A methionine sits in a helix near the far end of our target, and the starting binder rests against its flexible, oily side chain. The target is the nucleoid-associated protein PYTT_1315 from Akkermansia, and the design is a 94-residue minibinder.

Here is the target: MNLQKLMKQAQQMQAGLAAAQNKLAEQTLTINAAGGKIKVTATGAGLITDLQIDPSILDPDDAEFVQTLIFKAIQDAIEQAKAMAESEMKKLTGGMGLPTGLGL

And here is the starting binder: SNGLPKNAVELRAVLSEIVSAVTDLLTEFMQAPSVNAKRRILRRNARKIANFLRRYGSVPAIRQVIDFFAKVHRAAAREAEEEARRNRRAGLPL

Predicted structure:
């Protein structure tokens, strides 16, 4: 009804989107795999920022197994970062006063 | 393929683009010097809404923001037509 109120709501949405961008860029998560011998760190923006492998799991005679473990750990980190980012977007749509959620 | 957002970063960018279009509509509409100028703004933004619906209407989170844009557009259109009615009663130009 009131265009000034709609402008305020749009500005609140803009502020929420900017805050979500900042939060995603600063949030990190770390996946521990292989009993803590593989650690992968990702940001909420989906960037892999660290990979640590304990040398004790490296086996030159079975590189395919080690590669599989590392690949799964990276995939898991990406999927969890994606879930974290989607949770932030869900909070954002709920905070904008939209009538319905994301429909996840 | 067709440019749909693949992740939350791209999703945020699309949402931000649409919200920016809403604030631009409201700013231009409130500054417009006449009913006819307001009507031109509304026609241009109706095309923007249609384009956003065509590209993104299948993505629920984006659709909610497009629906908000459409709500703002309808409110502005209603106000322009009320102004047109008042101007005609008063003998003023549109």
């Amino acid at each position: 009804m009131n265009l000034q109120k709609l402008m305020k709501q749009a500005q609140q949405m803009q502020a929420g989107l900017a805050a979500a961008q900042n939060k995603l860029a600063e949030q990190t998560l770390t996946i521990n795999a292989a009993g803590g011998k593989i650690k992968v760190t990702a940001t909420g923006a989906g960037l892999i920022t660290d990979l640590q492998i304990d040398p004790s799991i490296l086996d030159p005679d079975d590189a395919e197994f080690v590669q599989t473990l590392i690949f799964k750990a990276i995939q898991d980190a990406i999927e969890q970062a994606k879930a974290m980012a989607e949770s932030e977007m869900k909070k954002l749509t709920g905070g904008m006063g939209l009538p319905t959620g994301l429909g996840l | 393929s067709n440019g749909l957002p693949k992740n939350a970063v791209e999703l945020r960018a699309v949402l931000s683009e649409i919200v920016s279009a809403v604030t631009d509509l409201l700013t231009e509409f409130m500054q417009a010097p006449s009913v006819n100028a307001k009507r031109r703004i509304l026609r241009r933004n109706a095309r923007k809404i249609a384009n956003f619906l065509r590209r993104y209407g299948s993505v629920p989170a984006i659709r909610q923001v497009i629906d908000f844009f459409a709500k703002v557009h309808r409110a502005a259109a209603r106000e322009a037509e009320e102004e047109a009615r008042r101007n005609r009663r008063a003998g003023l130009p549109l």

Every structure and every change in binding we discuss is computed, not measured.

That methionine is the target's Met89, and it meets Ala8 and Leu11 of the binder's first helix. The same helix then runs along the target's N-terminal helix, from Gln21 back to Leu3, while the binder's third helix lays Phe68 against target Leu6, Gln9, Ala10 and Met13. Mutations are always in the binder, and each mutant is compared with the parent sequence, meaning the best design so far.

If V72F and A75M are introduced, binding is predicted to weaken. Both lie in the third helix. Phe72 meets target Leu6 as the valine did, and Met75 reaches target Asn2 and Leu6, where alanine made little contact. But the binder shifts, and its Met30 loses target Leu3. Perhaps the two larger side chains together crowd this spot.

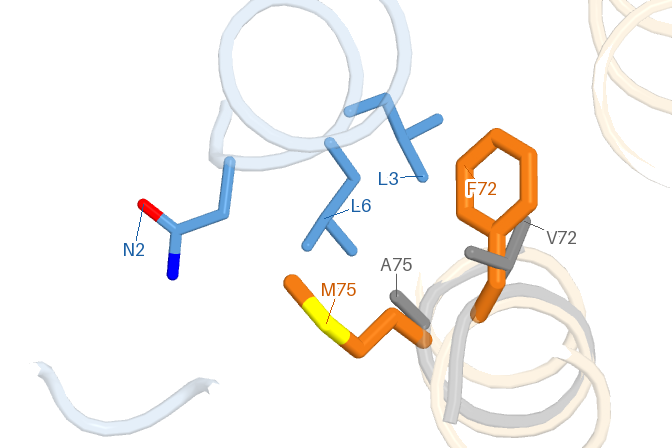
V72F and A75M by target Asn2, Leu3 and Leu6, with the old binder laid onto the new pose; old side chains are gray, new ones orange and target residues blue. Here and below, any dashes link polar atoms that lie close in one sampled model; the text follows the consensus of the predictions, so the two can differ.

The predicted effect of V22I, T23I and F29V, all in the first helix, is positive. Thr23 lay against target Met7 and Ala10; isoleucine keeps both and extends to Gln11 and Gln14. Position 22 still only grazes target Ala10, and Val29 largely gives up target Leu3. The larger nonpolar surface at 23 is a plausible cause, though the mutations arrive together and the pose moves. All three enter the parent sequence.

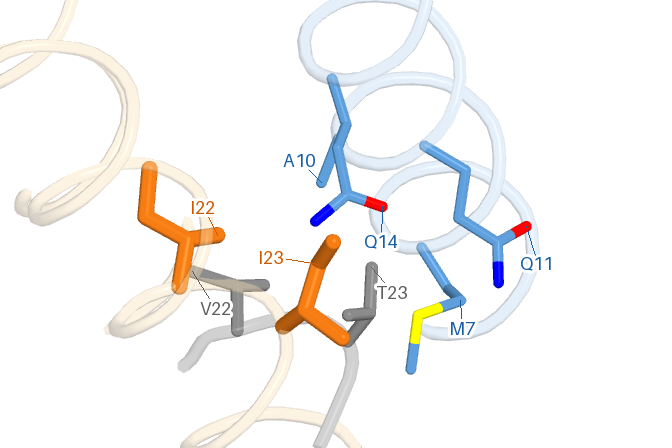
T23I and V22I beside target Met7, Ala10, Gln11 and Gln14.

Together, L15V, R63T and A75M are neutral for modelled binding. Val15 keeps leucine's partners, target Leu17 and Met89. Thr63 loses only a glancing contact with the target's tail, and Met75 adds target Leu6 to Met1. With no net gain, we keep the parent sequence.

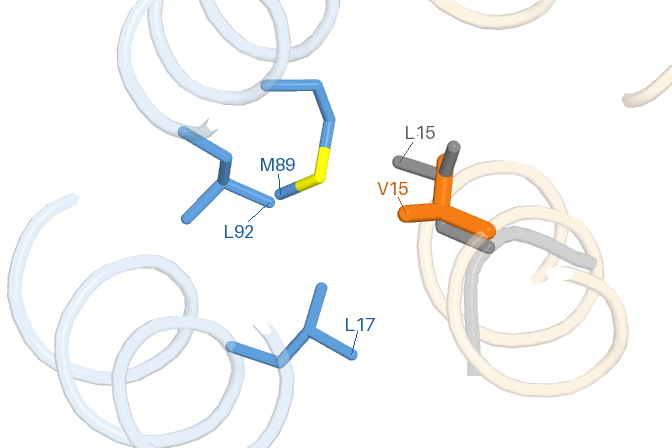
L15V with target Leu17, Met89 and Leu92.

The mutant with P60Y, Q64W and K71V is expected to bind less tightly than the parent sequence. In the third helix, Gln64 lay against target Lys90 and hydrogen-bonded to Thr93. Tryptophan moves instead to Leu98 and Pro99 in the target's tail, Tyr60 joins it on Pro99, and position 71 stays peripheral. Binder Phe68 loses target Gln9 and Ala10, so the new aromatic contacts may come at the expense of existing packing.

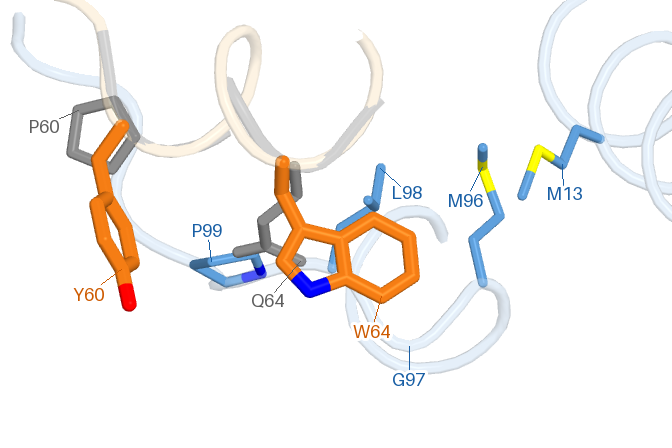
Q64W and P60Y near target Met13, Leu98 and Pro99, with the old binder laid onto the new pose.

From the prediction, it seems that the L11H, L26Q and V59L mutant binds less strongly than the parent sequence. Leu26 covered target Leu3, Leu6 and Met7, whereas glutamine keeps only Met7. His11 holds target Met89 but drops Ala85 and Glu86, and Leu59, in a loop, finds no lasting partner. Putting polar groups in place of two packed leucines is the likely cost.

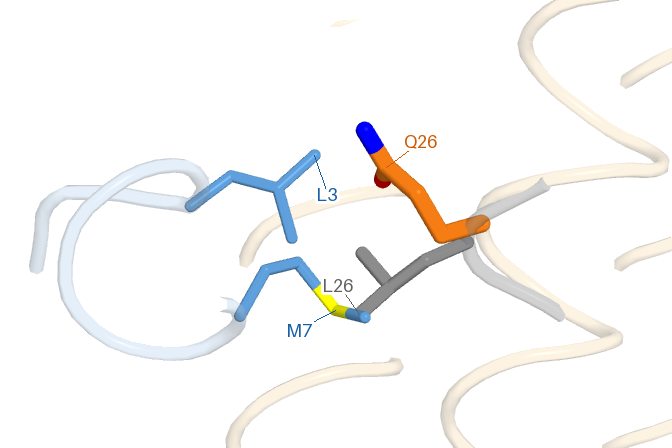
L26Q with target Leu3 and Met7, the old binder overlaid on the new pose.

The binder bearing R63T and E79V is predicted to perform like the parent sequence. Arg63 had little contact to lose, and Val79 leans on target Leu3 just as glutamate did. Neither of these third-helix charges looks essential.

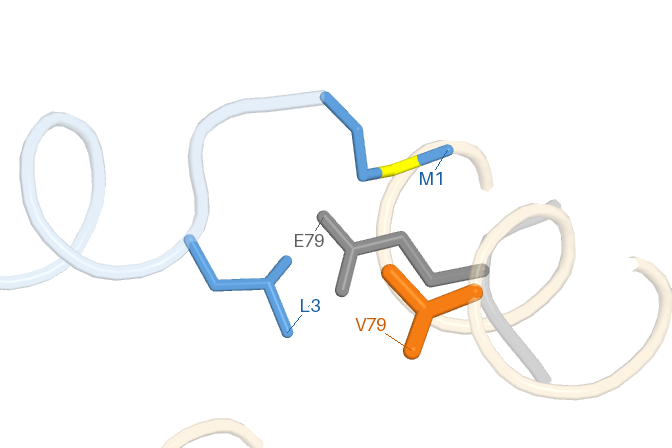
E79V beside target Met1 and Leu3.

If we introduce L15M, Q64A and A75V, computed binding stays about the same. Met15 retains target Leu17 and Met89. Ala64 still touches target Thr93 but loses the hydrogen bond, while Val75 spreads from target Met1 to Leu3 and Leu6 as well. A gain and a loss could be cancelling here.

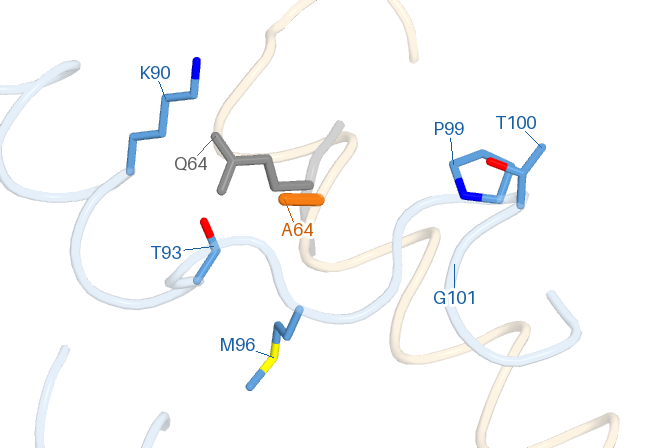
Q64A with target Lys90, Thr93, Met96 and Pro99.

The effect of A75V by itself on predicted binding is positive. The side chain trades Met1, at the target's very tip, for Leu6 in its helix. Elsewhere, binder Val65 gains target Met13, and binder Pro5 forms a backbone hydrogen bond to target Lys82. A small branched hydrophobe seems to suit this patch, suggesting that its companions masked a benefit in the previous mutant. Val75 joins the parent sequence.

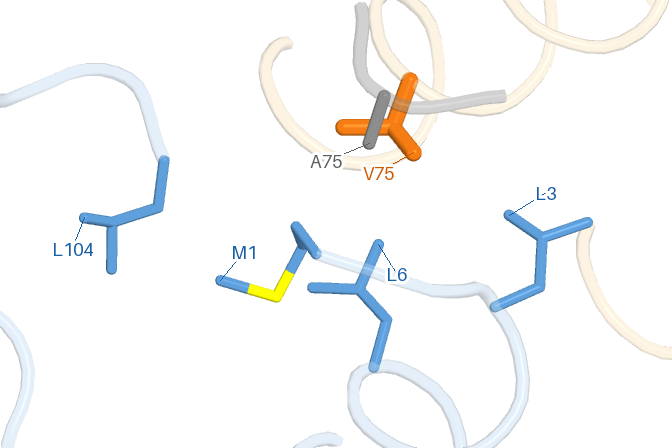
A75V among target Met1, Leu3, Leu6 and Leu104.

N51D is neutral for predicted binding. The position lies in the binder's second helix, where neither asparagine nor aspartate keeps any hold on the target, so the added charge presumably has little to act on.

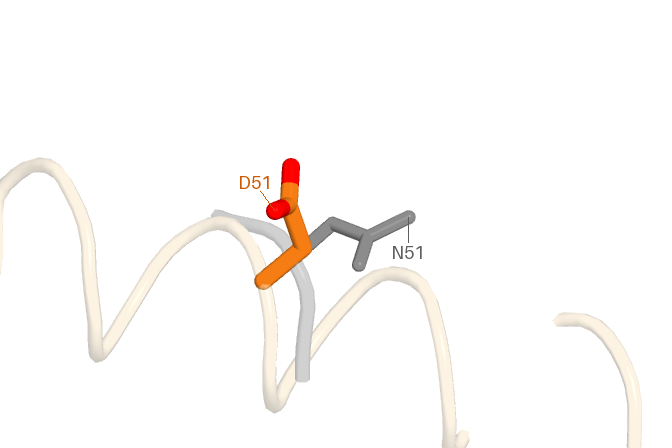
N51D, with no target residue near enough to draw.

Taken alone, the I22Q mutant may well bind as tightly as the parent sequence, according to the prediction. Isoleucine only brushed target Ala10, and glutamine lets go of it. Although the pose shifts, this marginal position appears to tolerate a polar group.

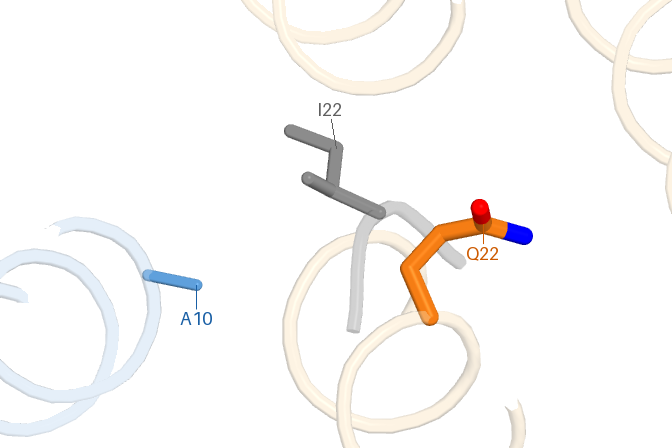
I22Q next to target Ala10.

It seems that the V75W mutant, as modelled, binds less strongly than the parent sequence. Tryptophan keeps target Leu6, adds Asn2 and Leu3, and hydrogen-bonds to the backbone of Met1. Yet binder Ile23 loses target Gln14, and binder Phe68 loses target Ala10. The big ring may disturb the fit elsewhere, so more local contact need not mean a better interface.

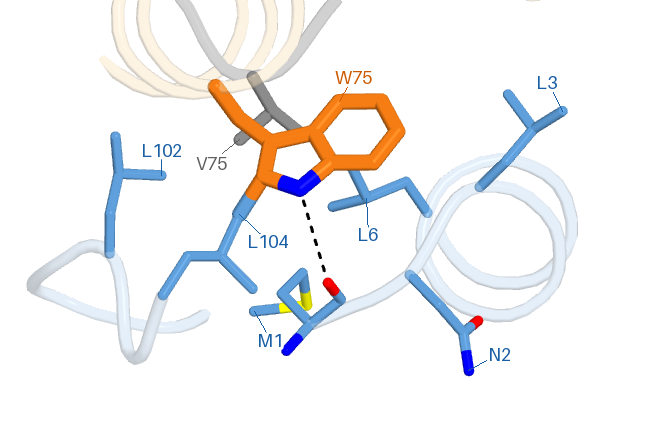
V75W with target Met1, Asn2, Leu3 and Leu6.

The binder bearing L11Q is predicted to underperform the parent sequence. Leucine rested on target Ala85 and Glu86, while glutamine merely skims Met89. The binder moves, and its Gln64 loses the hydrogen bond to target Thr93. A nonpolar side chain here probably helps seat the first helix.

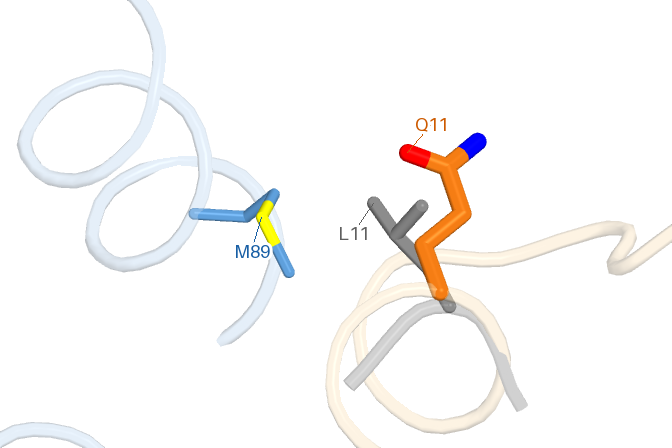
L11Q near target Met89, with the old binder laid onto the new pose.

If I23N is introduced, binding is expected to weaken. Isoleucine spanned target Met7, Ala10, Gln11 and Gln14; asparagine, similar in size but polar, keeps only Ala10, and the pose shifts. This isolates position 23 and supports the idea that it needs nonpolar surface, which can pack against even the carbon stems of glutamines.

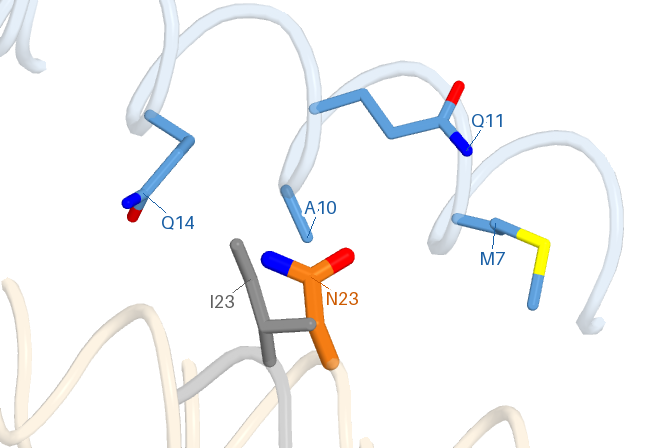
I23N facing target Met7, Ala10, Gln11 and Gln14.

The computed effect of R12L with V19Q is negative. In the first helix, Leu12 keeps arginine's partners, target Gln21 and Met89, and adds Ala20. Gln19 keeps target Met13 and Gln14, adds Leu17 and hydrogen-bonds to the backbone of Ala10. These gains don't explain the result. Burying a polar amide may be costly, as may the shift that takes binder Leu11 off target Ala85 and Glu86.

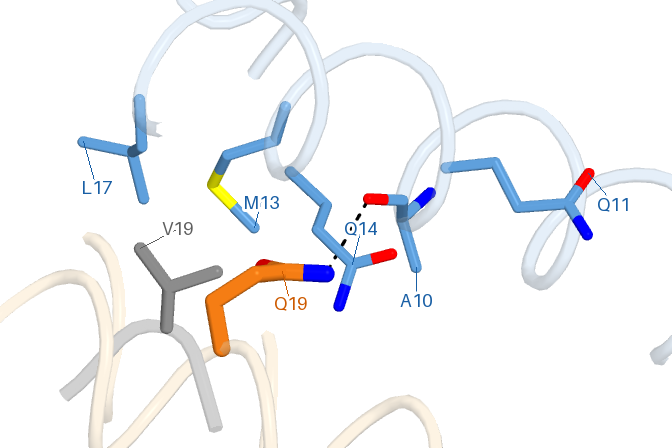
V19Q with target Ala10, Gln11, Met13, Gln14 and Leu17.

The combination of K6H, L11G and I23M is strongly unfavorable for predicted binding. Met23 keeps all of isoleucine's partners, and loop position 6 remains at the fringe. Gly11, however, loses target Ala85 and Glu86 and gains nothing. Glycine removes the side chain and tends to loosen a helix, making it the main suspect, though it isn't tested alone.

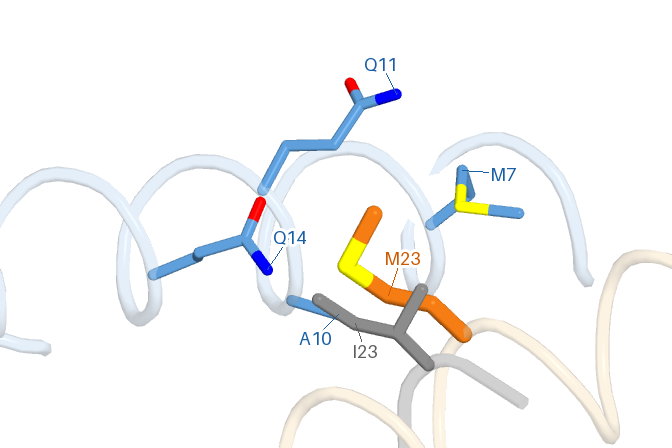
I23M against target Met7, Ala10, Gln11 and Gln14.

Taken alone, Q64P is expected to bind less tightly than the parent sequence. Glutamine both packed against target Thr93 and hydrogen-bonded to it, and proline hardly reaches it. Since alanine also lost that bond in a neutral combination, proline's strain on the third helix may be part of the penalty.

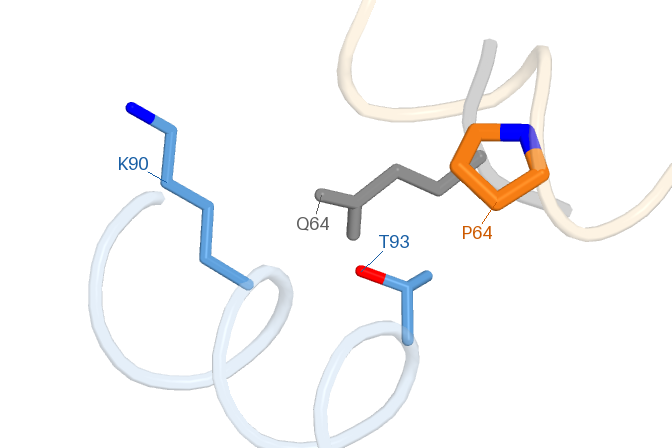
Q64P beside target Lys90 and Thr93.

It seems from the prediction that the R12L, V75A and L92G mutant binds about as strongly as the parent sequence. Leu12 again adds target Ala20, Ala75 slackens its contact with target Leu6, and the binder's loop position 92 has no stable contact either way. Because valine beat alanine at 75 earlier, leucine at 12 may be making up a loss.

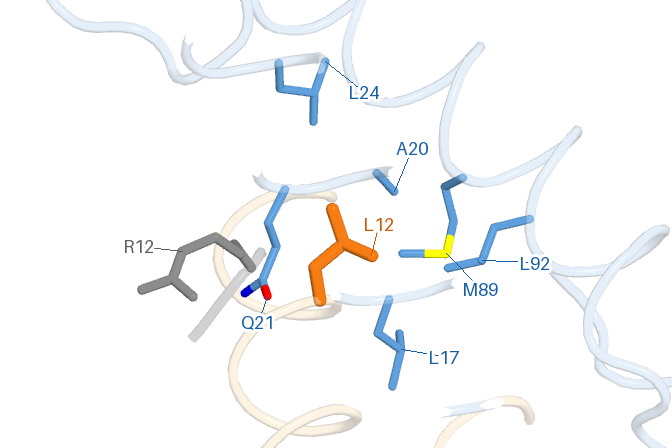
R12L among target Leu17, Ala20, Gln21, Leu24, Met89 and Leu92.

The binder bearing R12M and A80V is predicted to outperform the parent sequence. Where arginine met target Gln21 and Met89, methionine also reaches Leu17, Ala20 and Leu24 on one target helix, and Glu88 and Leu92 on another. The binder resettles, bringing its Ala8 onto target Ala85 and Glu86 in place of its Leu11. Position 80, in the third helix, stays off the target, so the likelier cause is a flexible, uncharged chain filling a largely hydrophobic pocket. We carry both mutations forward.

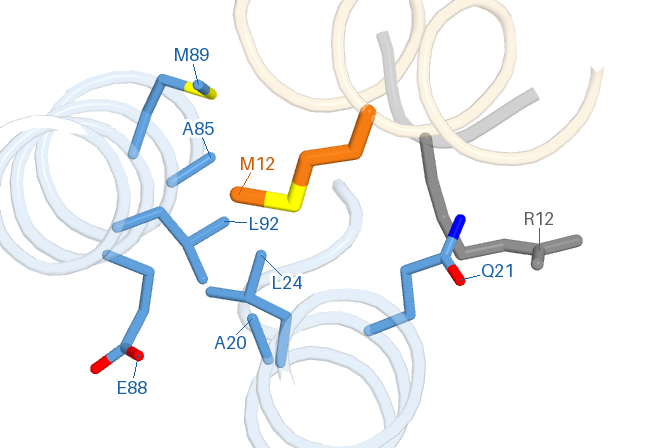
R12M with target Ala20, Gln21, Leu24, Glu88, Met89 and Leu92.

If M12V is introduced, predicted binding weakens sharply. Valine keeps target Leu17, Gln21 and Met89 but loses Ala20, Leu24, Glu88 and Leu92, and binder Leu15 comes off target Met89. Both side chains are hydrophobic, so this pocket apparently calls for reach as well, which short, branched valine lacks.

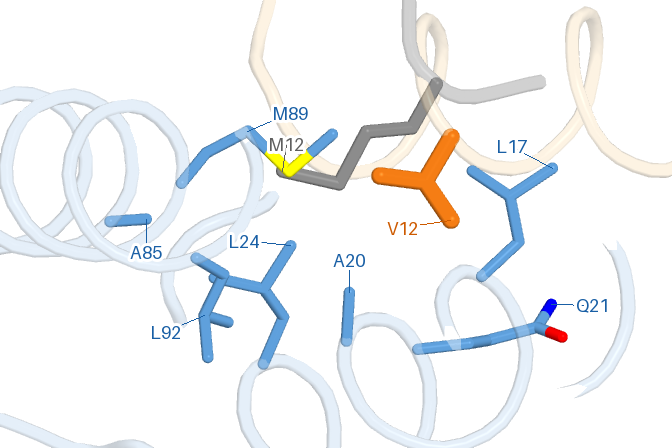
M12V among target Leu17, Ala20, Gln21, Leu24, Met89 and Leu92.

The best design overall therefore carries R12M, V22I, T23I, F29V, A75V and A80V. It is predicted to bind far better than the starting binder, and its interface is modelled with confidence.

Here is its sequence: SNGLPKNAVELMAVLSEIVSAIIDLLTEVMQAPSVNAKRRILRRNARKIANFLRRYGSVPAIRQVIDFFAKVHRVAAREVEEEARRNRRAGLPL

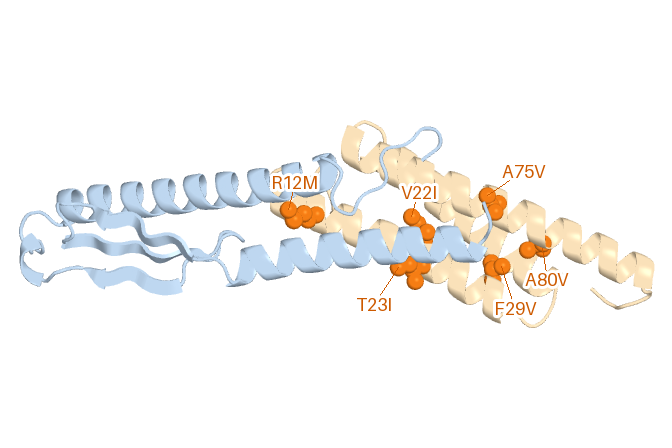
The whole final complex, with the target pale blue, the binder pale orange and side chains that differ from the start as orange spheres.

So what does this target want from a binder? The predictions favor a nonpolar stripe along the first helix. That means a long, flexible methionine at 12, between target Leu24 and Met89; leucine at 11, also by target Met89; and isoleucine at 23, across target Met7 to Gln14. Val19 and Leu26 continue the stripe, though they were changed only in combinations, and position 15 appears to accept several hydrophobic side chains.

On the third helix, they favor a compact valine at 75 against target Leu6, and keeping glutamine at 64, although its hydrogen bond is absent from the final model. Binder Phe68 packs broadly but was never varied, while positions 22, 51, 63 and 79 tolerate the changes tried.

The predictions argue against polar residues in the stripe, glycine or proline in the contacting helices, a short branched side chain at 12, and tryptophan at 75, with large aromatics at 60, 64 and 72 also suspect. They favor hydrophobic side chains whose length and shape match the space the target offers.